# Substitutions in a nanobody against a head decoration protein

The starting design was a 121-residue nanobody (VHH) modelled against a head decoration protein from Pseudomonadota.

Target sequence: MTVLTQPPGMGDVLKYELNPNFTRESVTLLAGAAYPVGAVLGRITASGKYKLATSGGTDGAQTAAAVLLYAVDATAADASALVVTRGPAIVSKAALVFDATVDDPAKTVTKHGQLTALGIIPRDTA

Starting nanobody: QVQLQESGGGVVGPGGSLRLACAFSGRTDILYIIAWFRQTPGEERDFVAAIIWSVDPASYGDFVEGRFTITRDNAKNTVNLQMNFLKPEDTADYYCAAMALDSPDYSFDYWGQGTQVTVSS

Computed backbone of the complex, before any changes:
Amino acid sequence: MTVLTQPPGMGDVLKYELNPNFTRESVTLLAGAAYPVGAVLGRITASGKYKLATSGGTDGAQTAAAVLLYAVDATAADASALVVTRGPAIVSKAALVFDATVDDPAKTVTKHGQLTALGIIPRDTA
Amino acid sequence: QVQLQESGGGVVGPGGSLRLACAFSGRTDILYIIAWFRQTPGEERDFVAAIIWSVDPASYGDFVEGRFTITRDNAKNTVNLQMNFLKPEDTADYYCAAMALDSPDYSFDYWGQGTQVTVSS
Repeated sequence: MTVLTQPPGMGDVLKYELNPNFTRESVTLLAGAAYPVGAVLGRITASGKYKLATSGGTDGAQTAAAVLLYAVDATAADASALVVTRGPAIVSKAALVFDATVDDPAKTVTKHGQLTALGIIPRDTA
Repeated sequence: QVQLQESGGGVVGPGGSLRLACAFSGRTDILYIIAWFRQTPGEERDFVAAIIWSVDPASYGDFVEGRFTITRDNAKNTVNLQMNFLKPEDTADYYCAAMALDSPDYSFDYWGQGTQVTVSS
């Protein structure tokens, strides 16, 4: 079945951004995954690379640190990515994509709180 | 719900400094972004600086070039703009503005009355 042929884009995730030059950074995504638009990322302390933010763990990526603006295929190798790492920015809750370990509403609320601490506000948006 | 009042404007020579303050009263628990804008006659408002009410850090317009610093004091319900190395092109009316956390159209709905900054040669 052909679904709507338009994949999720940045505008589905990022609803408001005061100053892109301030809120966005180029970072390195850890090899081994394809990262969709809206991926909630954490920073690995030892390497400085980003991966999907986990629920639990101790490598640093257990704390949400960024939201991915464009899909990036890092399956074969590390890849550069453009992310939002700080506010002022407002993102759609429904468009966020989480690691498999973020598998219940309480863990999702925790990730929302971690983004809010960066000034990135997850909201219910149309 | 929230009232904003600017202060600290005035006249200064080139290279001088001024400190603007924005005082908030009312429902400050609804605040998300506090920003300074400036406007010269006949022109659109320019973004100067912004800070999030509840977290760091701050953001600045390109023309600021490291000369201004925005800070907040949540205990005193104030946001300040320290302006150093002022140039004649910084002459403008300066406004503080606030966006609420739940602003439906992502707009700055709360504004002060403005304070004039004049940098005269």

All structures here were predicted, and every binding outcome was computed from their interfaces rather than measured. Numbering is sequential along each chain, not an antibody scheme.

In CDR1, Tyr32 lay against target Pro88, Ile90 and Ile121 and hydrogen-bonded to the backbone of Ala89 and Gly119. CDR2 reached target Phe22, Gly87, Pro88 and the region around Ala117. CDR3 met the target's strands, with Tyr106 touching Lys15, Tyr16, Ile90 and Arg123, while framework Phe47 covered target Leu18. Each variant was compared with the template, the leading design at that point.

## 1. Asp102Ser + Tyr106Pro

Predicted binding was reduced, and the template stayed. CDR3 Asp102 had only grazed target Arg123, whereas Tyr106 had touched four target residues. Proline lacks that broad ring and restricts the backbone, a plausible cost, but the variant could not be placed reliably and neither substitution was isolated.

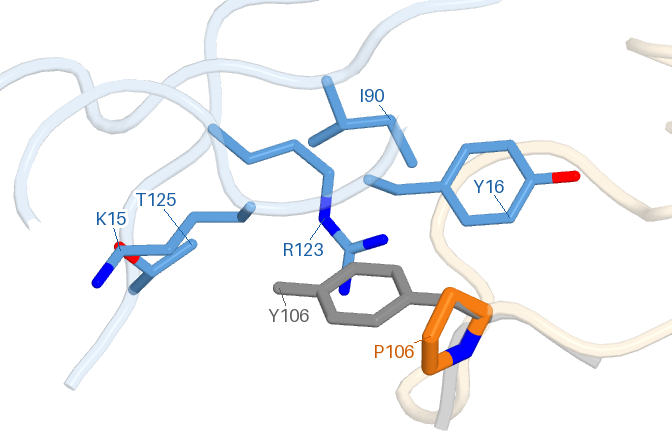
Tyr106Pro laid onto the earlier pose near target Lys15, Tyr16, Ile90 and Arg123, with the old side chain gray, the new one orange and target residues blue. Only one of the repeated predictions is pictured each time, with dashes for its possible hydrogen bonds; the text follows the consensus of the predictions, so the two can differ.

## 2. Tyr32Ile + Leu101Asp

This pair was computed to be unfavorable, with no dependable pose. Isoleucine cannot make Tyr32's side-chain hydrogen bonds, and aspartate put a charge where CDR3 Leu101 had brushed target Ile121 and Arg123. Either could have contributed.

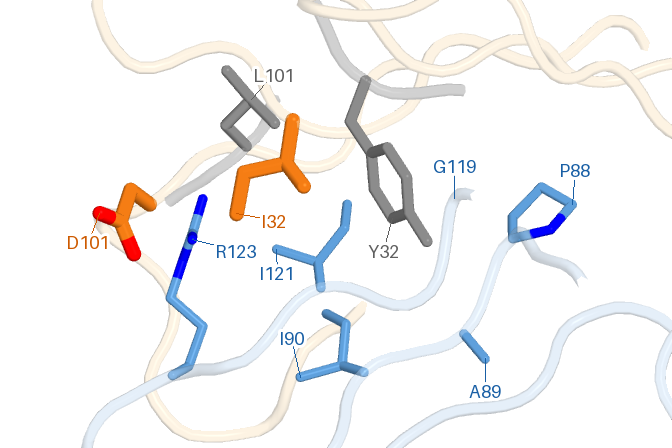
Tyr32Ile and Leu101Asp with target Pro88, Ile90, Ile121 and Arg123.

## 3. Leu101Gly + Tyr106Asp

A large predicted loss followed, and the binder's placement became uncertain. Aspartate might seem suited to target Lys15 and Arg123, but both substitutions removed nonpolar surface, including the ring that had also covered target Tyr16 and Ile90.

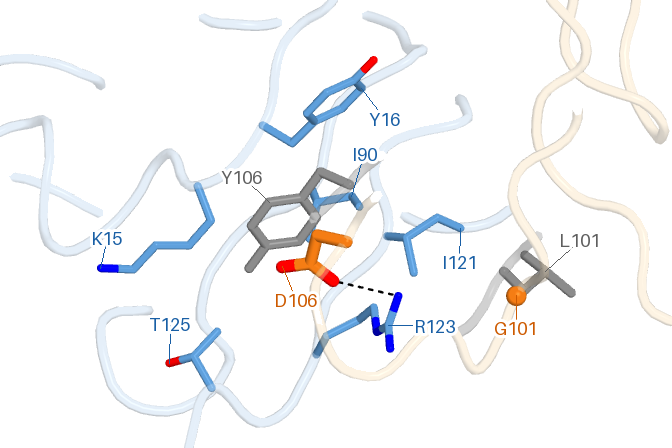
Leu101Gly and Tyr106Asp with target Lys15, Tyr16, Ile90, Ile121 and Arg123.

## 4. Ser103Asp + Phe108Tyr

The variant was expected to be a much weaker binder. In CDR3, Ser103 had bonded to target Arg123 through its backbone, and Phe108 had rested on target Leu18. Both became more polar, but without a reliable pose the cause remained unclear.

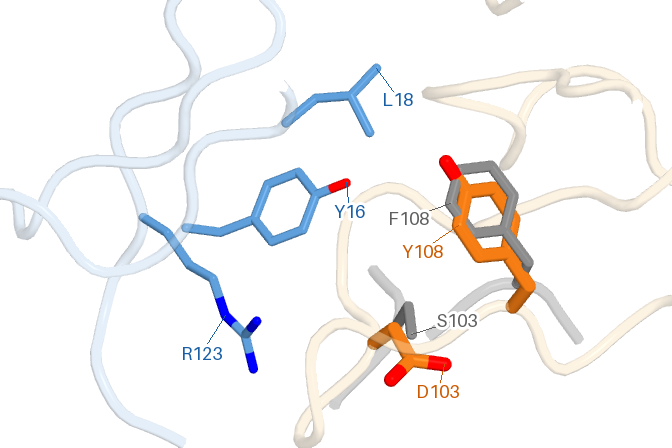
Ser103Asp and Phe108Tyr with target Tyr16, Leu18 and Arg123.

## 5. Ile52Val

Predicted binding fell. CDR2 Ile52 had fitted against target Gly87, Pro88 and Gly119. Valine is just one carbon smaller, yet gave no trustworthy pose, suggesting that this patch depends on a close fit.

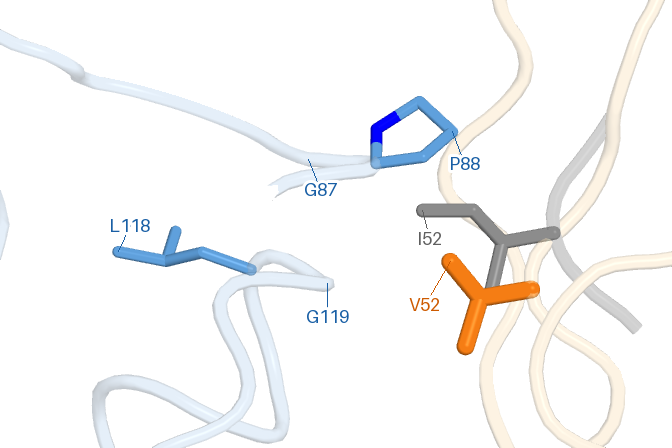
Ile52Val with target Gly87, Pro88, Leu118 and Gly119.

## 6. Ser54Asn + Ala58Ser

Predicted binding improved, and this variant became the template. Neither new CDR2 residue touched the target consistently, though Ala58 had grazed target Phe22. Val55 gained target Leu118 and Gly119, while Ile52 lost Gly119, Pro57 lost Phe22 and Ser59 lost its bond to Asn19. The benefit may have come indirectly, from the loop resettling.

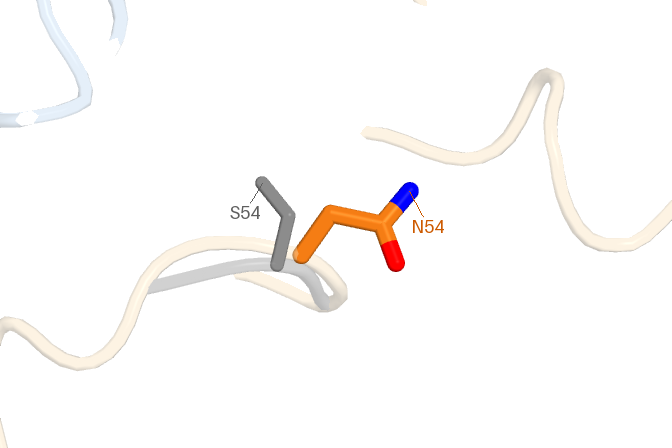
Ser54Asn, with no target residue close enough to be drawn.

## 7. Ile33Leu + Asn54Tyr

These substitutions gave a predicted gain and were both carried forward. CDR1 Leu33 kept isoleucine's contacts with target Tyr16 and Pro88. Tyr54 reached target Thr116, lying against it and hydrogen-bonding to its backbone. Tyr32 added contact with target Gly119, while Val55 lost Ala117, Leu118 and Gly119. The ring's reach is a plausible explanation, although Leu33 may share the credit.

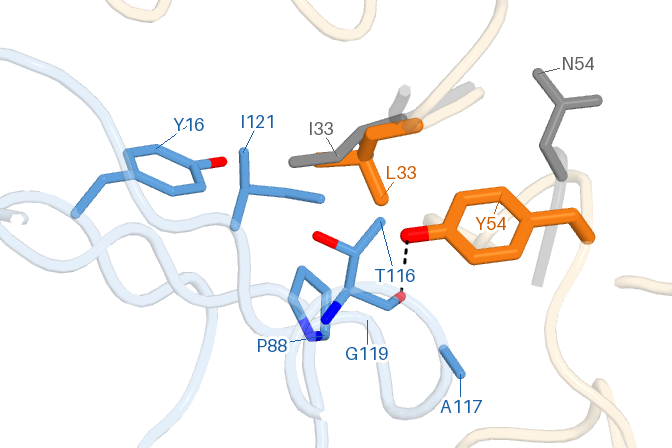
Ile33Leu and Asn54Tyr with target Tyr16, Pro88 and Thr116.

## 8. Tyr32Ile

Alone, this substitution was computed to be strongly unfavorable, and no reliable pose emerged. Tyrosine had combined contacts along target Pro88, Ile90, Gly119 and Ile121 with bonds to the target backbone. A smaller, purely nonpolar side chain apparently could not replace that combination.

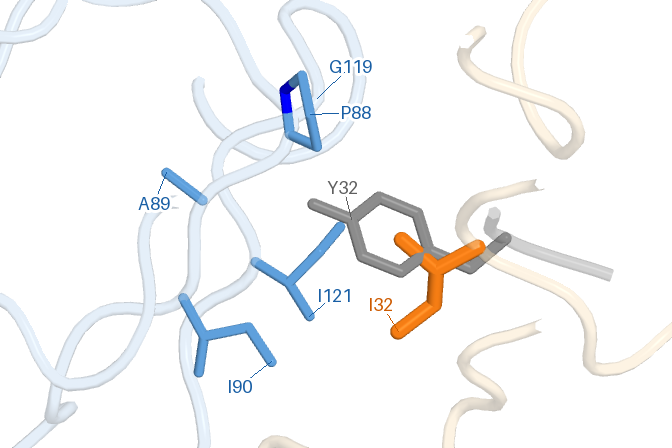
Tyr32Ile with target Pro88, Ala89, Ile90, Gly119 and Ile121.

## 9. Leu33Phe

Predicted binding was greatly reduced. The pose shifted, with Phe33 meeting target Gly87, Pro88 and Gly119 and leaving Tyr16. Tyr32 lost target Pro88, Ala89 and Ile90, and its new bond to Thr116 did not compensate, nor did new contacts with Phe22. The ring was probably too bulky for leucine's place.

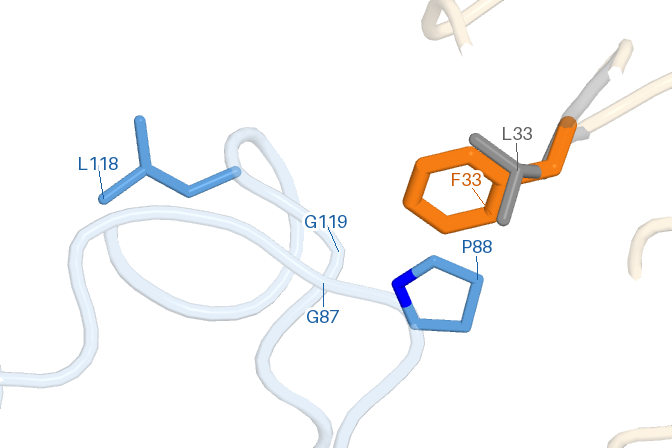
Leu33Phe near target Gly87, Pro88 and Gly119, with the old binder laid onto the new pose.

## 10. Tyr54Phe

The variant was expected to be a stronger binder and became the template. Removing the hydroxyl ended the hydrogen bond to target Thr116, but the ring stayed against that residue, and Leu101 gained contact with target Ile121. The bond may have been worth less than the cost of drawing the hydroxyl out of water.

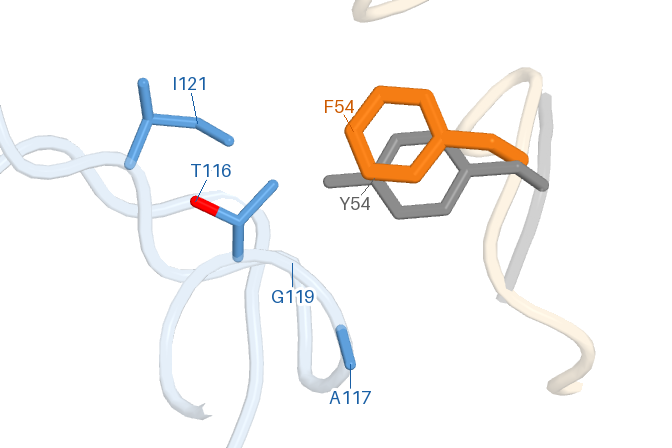
Tyr54Phe with target Thr116, Ala117, Gly119 and Ile121.

## 11. Asp102Glu

Predicted binding was essentially unchanged, so aspartate stayed. In this template, Asp102 bonded to target Arg123 through its backbone, whereas glutamate only skimmed that residue. With the charge preserved, the bond seemed to matter little.

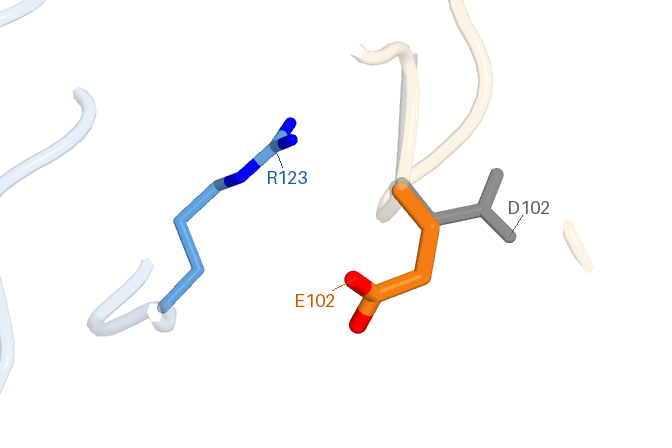
Asp102Glu beside target Arg123.

## 12. Val55Ser + Tyr106Phe

The pair brought a large predicted loss. Ser55 traded valine's contact with target Leu118 for a bond to the backbone of Ala117, and framework Tyr60 lost target Phe22. Phe106 kept all of tyrosine's partners. That points toward position 55, without clearing the missing hydroxyl at 106.

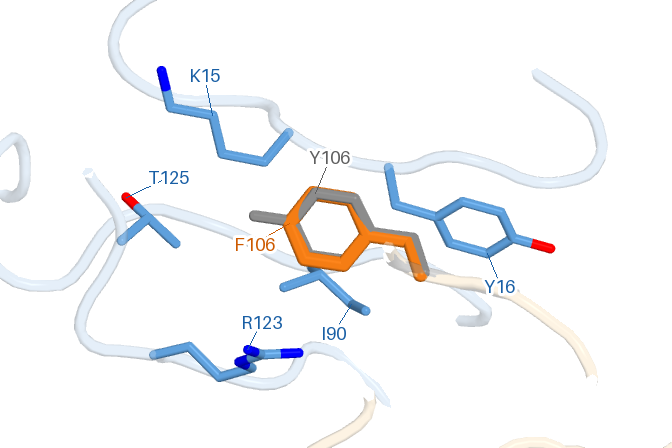
Tyr106Phe with target Lys15, Tyr16, Ile90 and Arg123.

## 13. Phe54Thr + Val55Thr

Predicted binding dropped sharply. Thr54 no longer held target Thr116, and Thr55 left Leu118, only brushing Ala117 and Gly119. Tyr60 again lost target Phe22, though Leu101 gained a backbone bond to Arg123. Small polar residues seemed poorly suited to this part of CDR2.

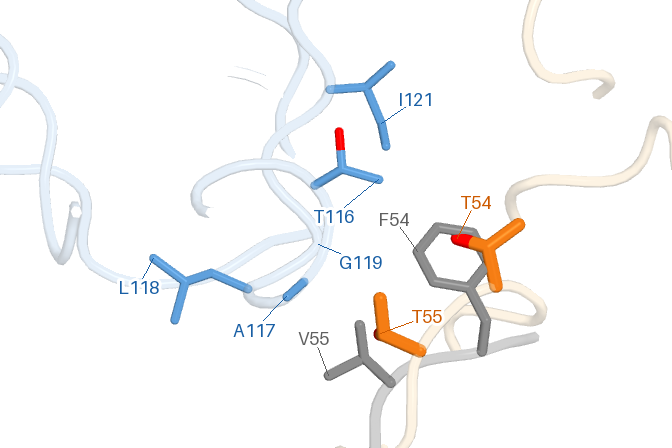
Phe54Thr and Val55Thr with target Thr116, Ala117, Leu118 and Gly119.

## 14. Ser103Ile

This substitution was computed to be unfavorable. The backbone bond to target Arg123 survived, so the contacts did not explain the result. A bulky, branched residue may have suited the loop less well.

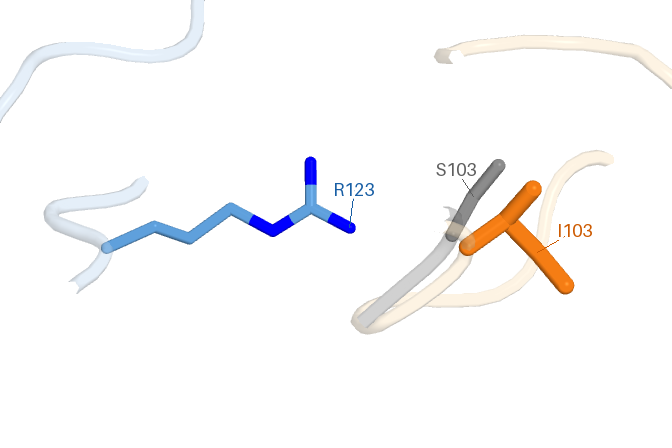
Ser103Ile beside target Arg123.

## 15. Tyr32Ser + Tyr106Phe

A much weaker binder was predicted, with no dependable placement. Serine kept a hydroxyl but lacked the reach that had let Tyr32 bridge target Ala89 and Gly119. This fitted variant 8, although the share of Phe106 again could not be separated.

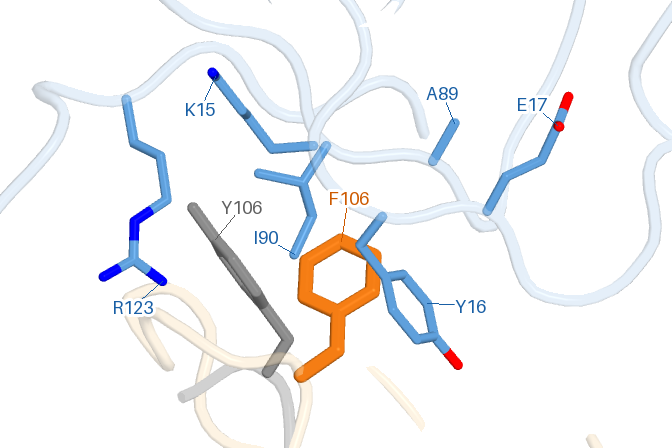
Tyr106Phe laid onto the earlier pose near target Lys15, Tyr16, Ile90 and Arg123.

## 16. Leu33Lys + Leu101Gln

The combination was computed to be highly unfavorable, and the pose was uncertain. Leu33 had touched target Tyr16 and Pro88, and Leu101 target Ile121. A charge and an amide were probably poor matches for those largely nonpolar partners.

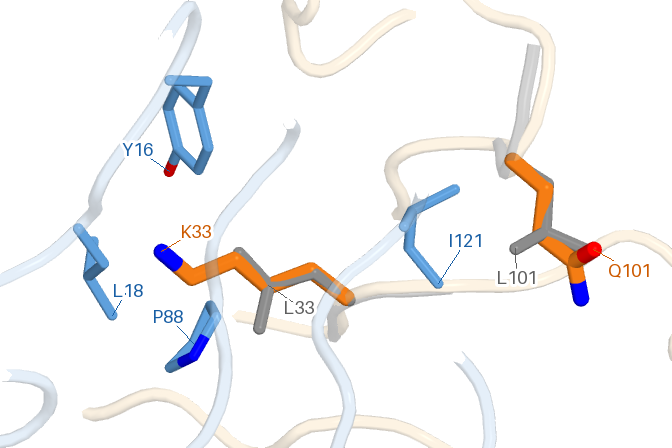
Leu33Lys and Leu101Gln laid onto the earlier pose near target Tyr16, Pro88 and Ile121.

## 17. Ile52Arg

A large predicted loss came with a different pose. Arg52 lay against target Phe22, away from isoleucine's partners Gly87 and Pro88. Together with variant 5, this suggested a site that accepts neither a smaller side chain nor a long, charged one.

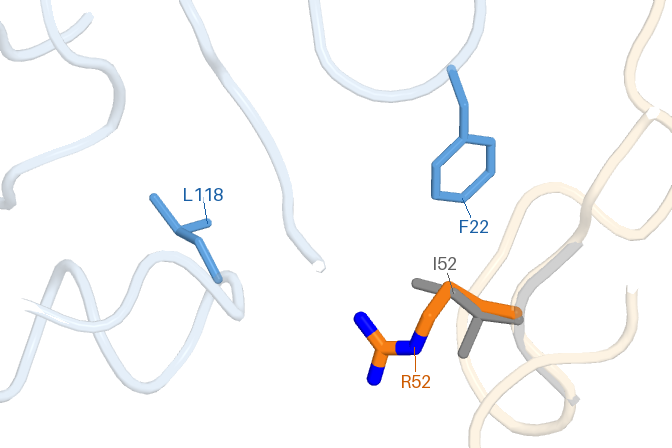
Ile52Arg near target Phe22 and Leu118, with the old binder laid onto the new pose.

## 18. Ala50Val + Leu101Tyr

Predicted binding was much reduced. CDR2 Val50 made fuller contact with target Leu18 than alanine had, and Ile52 and Phe54 both gained target Gly119. Tyr101, however, only grazed target Ile121 and Arg123. Added bulk at either position may have spoiled the fit, but the contacts did not settle the cause.

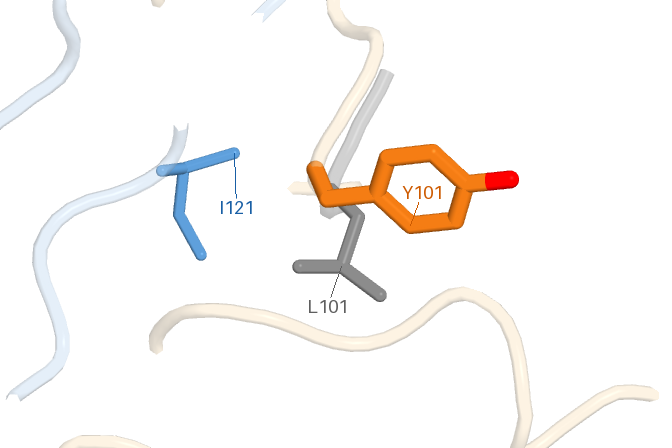
Leu101Tyr beside target Ile121.

## The final design and what the target wants

Variant 10 was the best overall, differing from the start by Ile33Leu + Ser54Phe + Ala58Ser. Its interface was modelled with confidence, and its predicted binding was greatly improved.

Final nanobody: QVQLQESGGGVVGPGGSLRLACAFSGRTDILYLIAWFRQTPGEERDFVAAIIWFVDPSSYGDFVEGRFTITRDNAKNTVNLQMNFLKPEDTADYYCAAMALDSPDYSFDYWGQGTQVTVSS

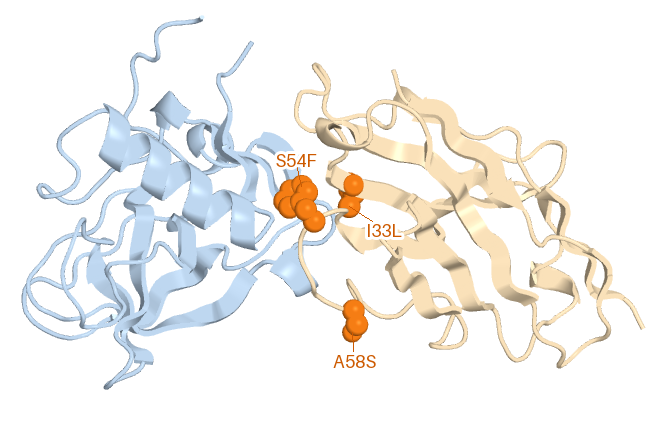
The whole final complex, with the target pale blue, the binder pale orange and side chains that differ from the start as orange spheres.

The predictions favor tyrosine at binder position 32, covering target Pro88, Ile90 and Ile121 while bonding to the backbone of Ala89 and Gly119. They also favor closely fitted nonpolar side chains: Leu33 against target Tyr16 and Pro88, Ile52 against Gly87 and Pro88, and Phe54 against Thr116.

They support keeping Val55 on target Leu118, Leu101 on Ile121 and Tyr106 across Lys15, Tyr16, Ile90 and Arg123, though these positions were only changed in pairs. Near target Arg123, serine was preferred at binder position 103, and either acidic residue served at 102.

The changes to avoid, by these predictions, are removing the ring at 32, enlarging 33, shrinking or charging 52, and trading nonpolar contacts for polar groups.